The surface this nanobody covered was a patch of short strands and neighboring loops, where hydrophobic side chains lay beside charged ones. It belongs to a PapG chaperone-binding domain-containing protein from Serratia, and the sequence here may be just one domain.

The target: MPGGAQCVAPEVSQNICDIRKRLIELNHGRLRAEEINGNAATAQLTVVCTMPFTVPVMSADRSGDLYFNGGKQFRSELKINGVDIGTGLVVKTNSAGTPLTLTSTLAGYDGSVGEFQGSKIIIVSLP

The starting nanobody: DVQLQASGGGSVQAGGSLRLSCVASQNILDPVSMGWYRQVPGSQRERVALIFLDKINYAGSVEGRFTISRDNAKNSIYLQMNNLKPEDSAVYYCRAGSDNEYWGQGTQVTVSS

Residues are numbered sequentially along each chain, without an antibody numbering scheme. Every structure and outcome below is a model's prediction, and none was tested in the lab. Each mutant was built on the best design so far, which I call the baseline, and compared with it.

The first mutant combined V32K in CDR1, K55R in CDR2 and G97A in CDR3, and its predicted affinity improved. Valine 32 had rested against the target's V48 and S95. The lysine kept V48 and lay along the target's R20, despite their shared positive charge. Arginine 55 preserved the lysine's salt bridge to the target's D18, position 97 still only grazed the target's S95, and the binder's D30 lost a backbone hydrogen bond to R20. These contacts did not single out a cause, but all three edits entered the baseline.

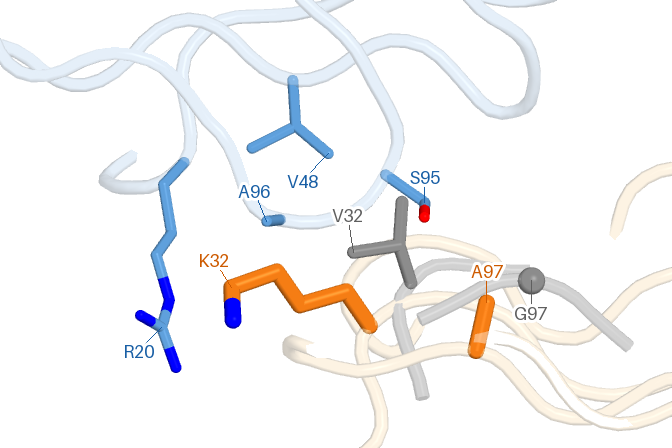
V32K and G97A near the target's R20, V48, S95 and A96, with old side chains in gray, new ones in orange and target residues in blue. Only one of the repeated predictions is pictured each time, with dashes for its possible hydrogen bonds; only those that persist from model to model count as bonds in the text.

R95Q, in CDR3, was a large setback for predicted binding. The arginine had hydrogen-bonded to the backbone of the target's T50 and leaned on its M51. With glutamine, no reliable binding pose emerged. Glutamine can also donate hydrogen bonds, but it is shorter and uncharged, so reach or charge may have mattered.

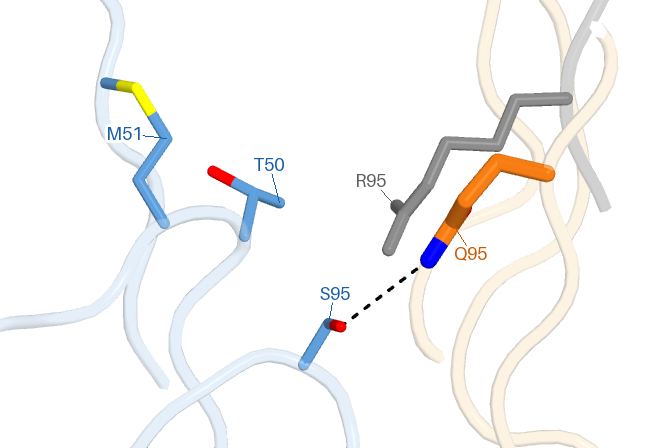
R95Q beside the target's T50, M51 and S95.

R55H severely impaired binding in the model, leaving the nanobody without a convincing pose. Both lysine and arginine at this CDR2 position had paired with the target's D18. Histidine is shorter and mostly neutral at physiological pH, so it probably could not maintain that salt bridge.

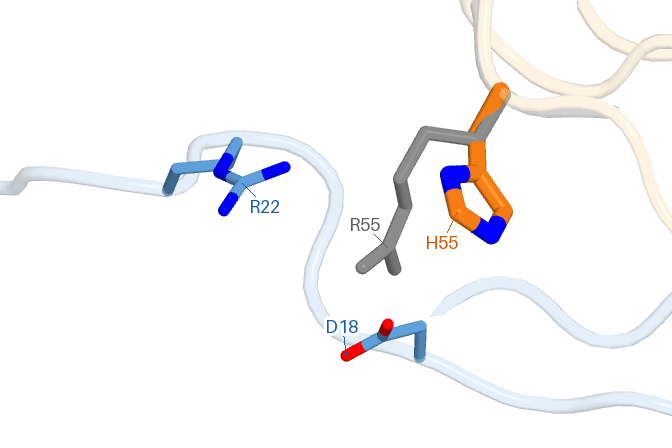
R55H, laid onto the baseline's pose, near the target's D18 and R22.

Set against the baseline, a mutant carrying D30I in CDR1 with A97N and D99W in CDR3 was predicted to be inferior, and it docked differently. Aspartate 30 had formed a salt bridge with the target's R20, whereas isoleucine found no stable partner. Neither did the tryptophan, whose predecessor had brushed the target's A96. Asparagine 97 hydrogen-bonded to the target's E35 and the backbone of its R30, but new bonds in a new pose apparently did not repay what was lost.

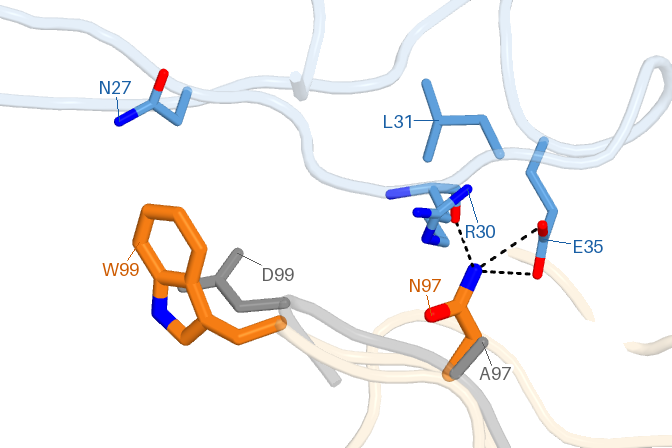
A97N and D99W near the target's N27, R30, L31 and E35, with the old binder laid onto the new pose.

The binder bearing D99R alone was predicted to engage the target more tightly than the baseline did. Aspartate and arginine both just skimmed the target's A96, so direct contacts did not explain the gain from this charge reversal. The edit was carried forward.

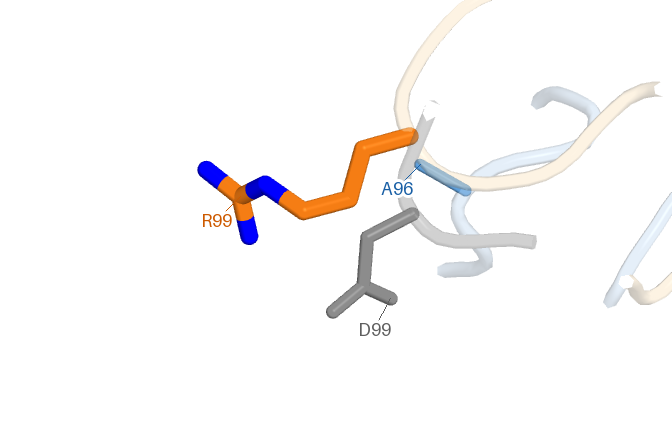
D99R next to the target's A96.

For the R95I mutant, predicted affinity declined steeply, and the model could not settle on a pose. Isoleucine might seem a fair neighbor for the target's M51, but its short, branched side chain cannot hydrogen-bond to the T50 backbone as arginine had.

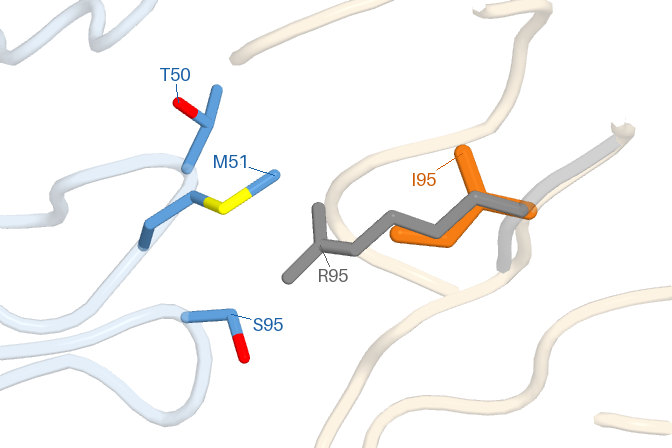
R95I, laid onto the baseline's pose, near the target's T50, M51 and S95.

Introduced together into CDR2, F52H, L53I and R55G were a major setback for modelled binding, with no dependable pose. Phenylalanine 52 had covered the target's I16, C17, V48, C49 and T50, while leucine 53 had sat against D18, R20 and V48. The edits made the ring more polar, moved the leucine's branch closer to the backbone and deleted the side chain that paired with D18. Any of these could have been responsible.

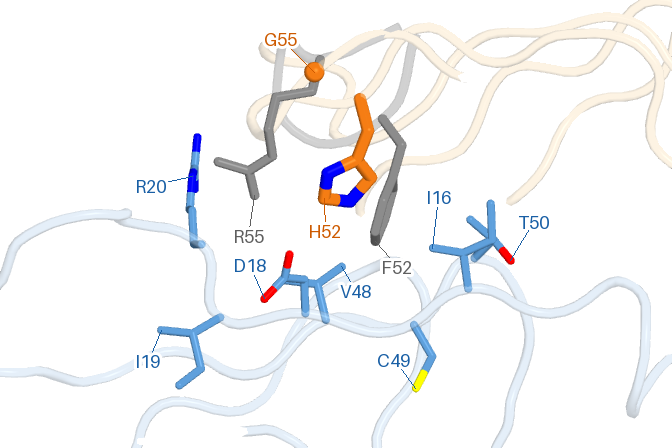
F52H and R55G, laid onto the baseline's pose, among the target's I16, D18, I19, R20, V48, C49 and T50.

The combination of D30N, F52Y and S98T, one edit in each CDR, badly impaired predicted binding, and no trustworthy pose remained. Each edit looked mild. Yet asparagine removed the charge facing the target's R20, tyrosine brought a hydroxyl to a largely nonpolar patch, and threonine added a branch where the binder's backbone hydrogen-bonded to the target's S95 and A96. Their effects could not be separated.

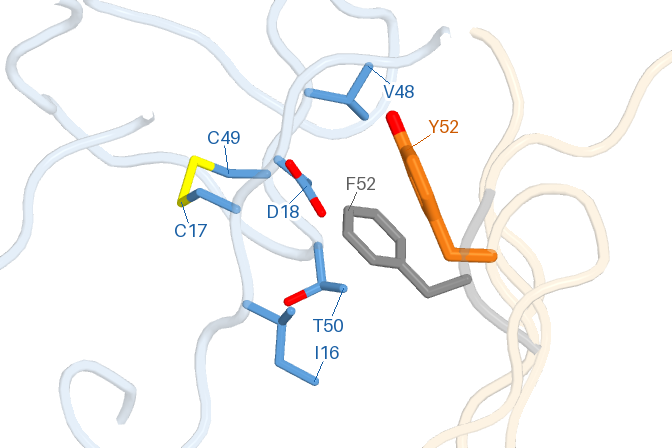
F52Y, laid onto the baseline's pose, against the target's I16, C17, D18, V48, C49 and T50.

With L29P in CDR1, N57V in CDR2 and R99D in CDR3, computed binding was about level with the baseline's. Position 29 had no lasting target contact either way, valine touched the target's I16 as asparagine had, and position 99 still grazed A96. The binder's F52 lost contact with C49, and its R55 stopped packing against R22. Since R99D undid an earlier gain, the other edits may have offset it. The baseline stayed as it was.

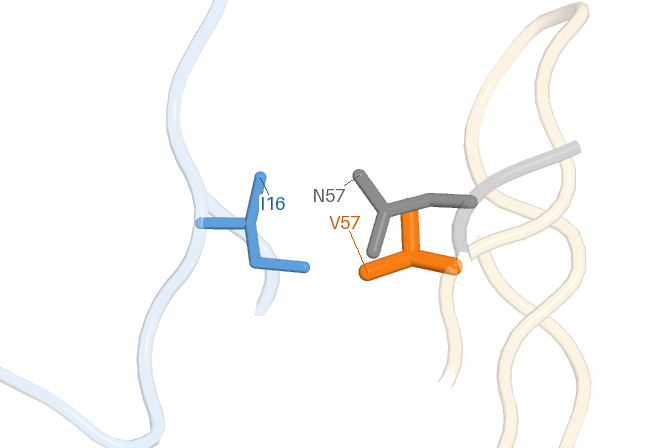
N57V beside the target's I16.

The binder bearing L50M and L53W in CDR2 and A97W in CDR3 was expected to bind far less tightly than the baseline, and it had no credible pose. Binder positions 50 and 97 had hardly met the target, but leucine 53 had fitted against its D18, R20 and V48. Two new tryptophans may simply have been too bulky, though no edit was tested alone.

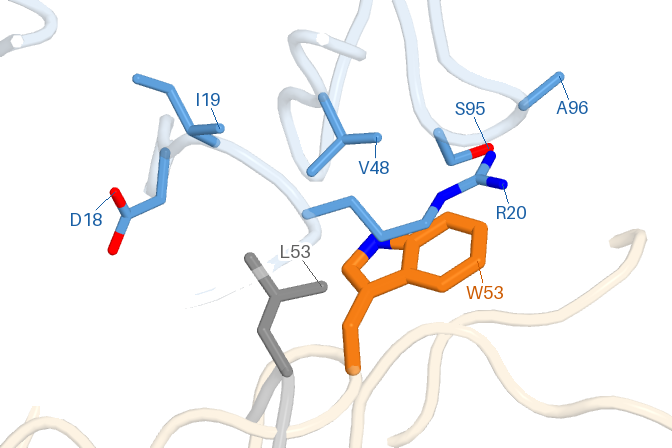
L53W among the target's D18, I19, R20, V48, S95 and A96.

For the mutant pairing L29P with the CDR3 edits S98G and N100T, predicted affinity improved. Glycine 98 kept both hydrogen bonds to the target's S95 and A96, which used the binder's backbone and needed no serine side chain. Positions 29 and 100 stayed out of steady contact, while the binder's R55 gained a hydrogen bond to the backbone of the target's R20. The benefit may have come indirectly, through loop shape. All three edits joined the baseline.

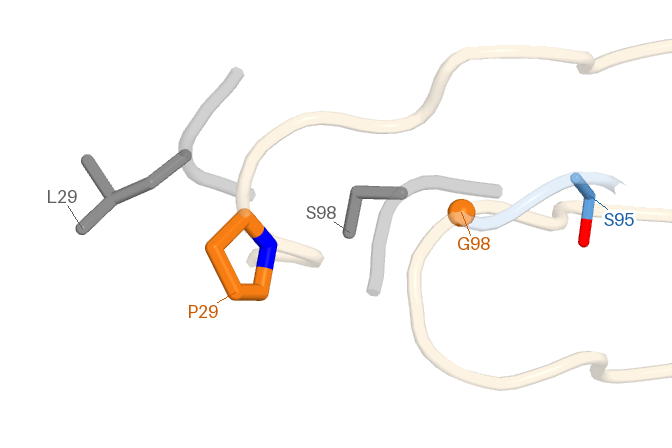
S98G and L29P, shown with the target's S95.

D30I, L50N and F52I together were a severe setback for predicted binding, and the pose became uncertain. The binder gave up its salt bridge to the target's R20 and traded the broad ring over I16 and V48 for a smaller, branched side chain. The leucine that had lightly touched the target's I16 and T50 also turned polar. The blame could have been shared.

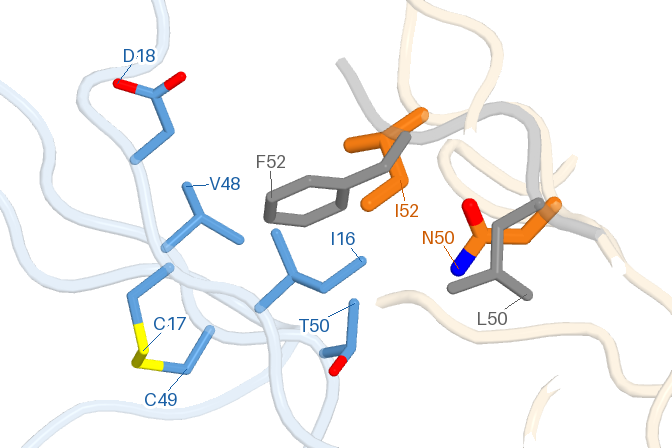
F52I and L50N, laid onto the baseline's pose, near the target's I16, C17, D18, V48, C49 and T50.

R99L had essentially no effect on predicted binding. Leucine brushed the target's A96 just as arginine had, suggesting that this peripheral position did not require a positive charge. The baseline kept its arginine.

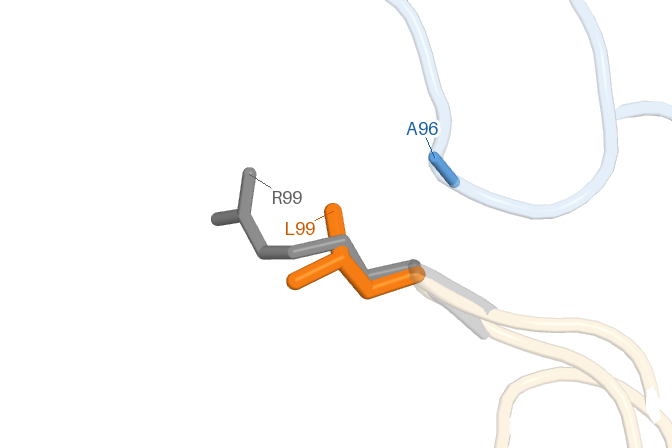
R99L next to the target's A96.

Compared with the baseline, the mutant with L53I, R55G and R95L was predicted to be far inferior, with no reliable pose. By now arginine 55 was hydrogen-bonding to the backbone of the target's I19 and R20 as well as pairing with D18. Glycine could replace none of those side-chain interactions, and leucine 95 could not bond to the target's T50. Losing both arginines was a plausible cause, leaving the effect of L53I unknown.

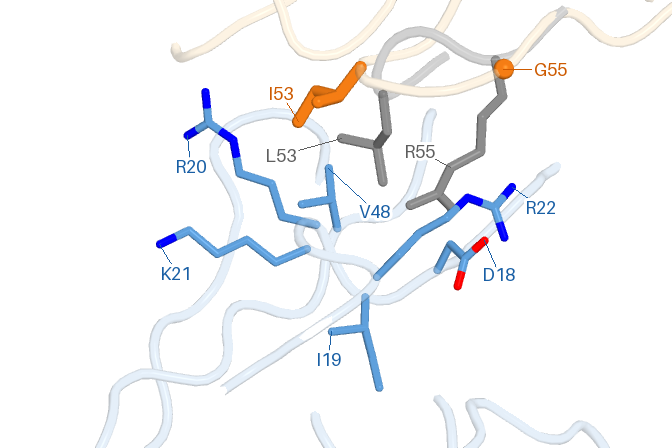
R55G and L53I, laid onto the baseline's pose, near the target's D18, I19, R20, K21, R22 and V48.

The binder bearing R95Y was predicted to hold the target much less tightly than the baseline did. Tyrosine only grazed the target's T50 and S95, without arginine's hydrogen bond or its packing on M51. The binder's G98 also lost both backbone hydrogen bonds, and its F52 lost contact with C49. Arginine 95 therefore seemed to help seat the surrounding interface, something a rigid ring could not reproduce.

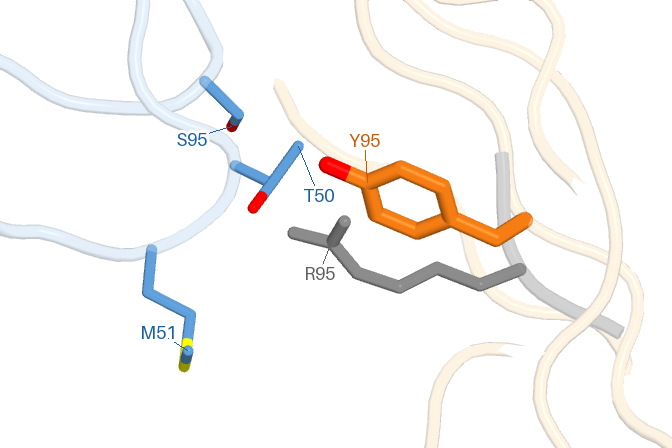
R95Y beside the target's T50, M51 and S95.

With K32V, L53G and R55I, predicted affinity fell sharply and no convincing pose was found. Lysine 32 had been lying against the target's R20, V48 and A96 and hydrogen-bonding to the A96 backbone. Valine had been workable there in the starting design, so suspicion fell more on CDR2, where glycine removed the leucine's packing and isoleucine could not pair with the target's D18.

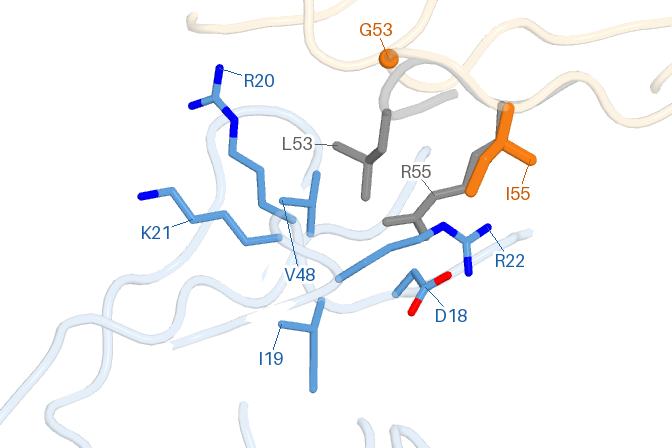
R55I and L53G, laid onto the baseline's pose, near the target's D18, I19, R20, K21, R22 and V48.

The best design overall carried L29P, V32K, K55R, G97A, S98G, D99R and N100T. It was predicted to bind far better than the starting nanobody, with a confidently modelled interface.

Its sequence: DVQLQASGGGSVQAGGSLRLSCVASQNIPDPKSMGWYRQVPGSQRERVALIFLDRINYAGSVEGRFTISRDNAKNSIYLQMNNLKPEDSAVYYCRAAGRTEYWGQGTQVTVSS

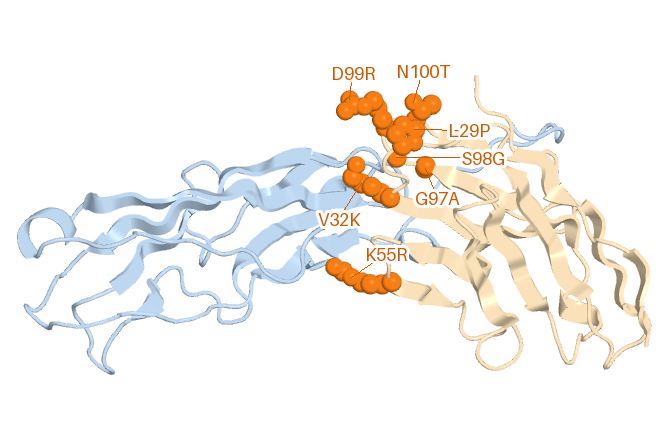
The final complex, with the target in pale blue, the binder in pale orange and side chains that differ from the start as orange spheres.

For this target, the predictions favored two long, positively charged side chains on the binder, and single edits supported both. One was R95, reaching the target's T50 backbone and M51, where glutamine, isoleucine and tyrosine all fared much worse. The other was R55, pairing with the target's D18, where lysine also made the salt bridge but histidine was a poor substitute.

Around them, the predictions favored an aromatic F52 over the target's I16 and V48, a medium-sized hydrophobic L53 beside it, and an acidic D30 facing the target's R20, though these were only changed in groups. The binder's K32 and the backbone of its G98 held the target's S95–A96 loop, while framework residues Y37 and W103 packed on M51 and R47 met Q14 and I16. Peripheral binder positions such as 29, 99 and 100 offered the most room for variation. The changes to avoid were those that removed the charged anchors or altered the size and polarity of the CDR2 packing residues, even when the substitution looked conservative.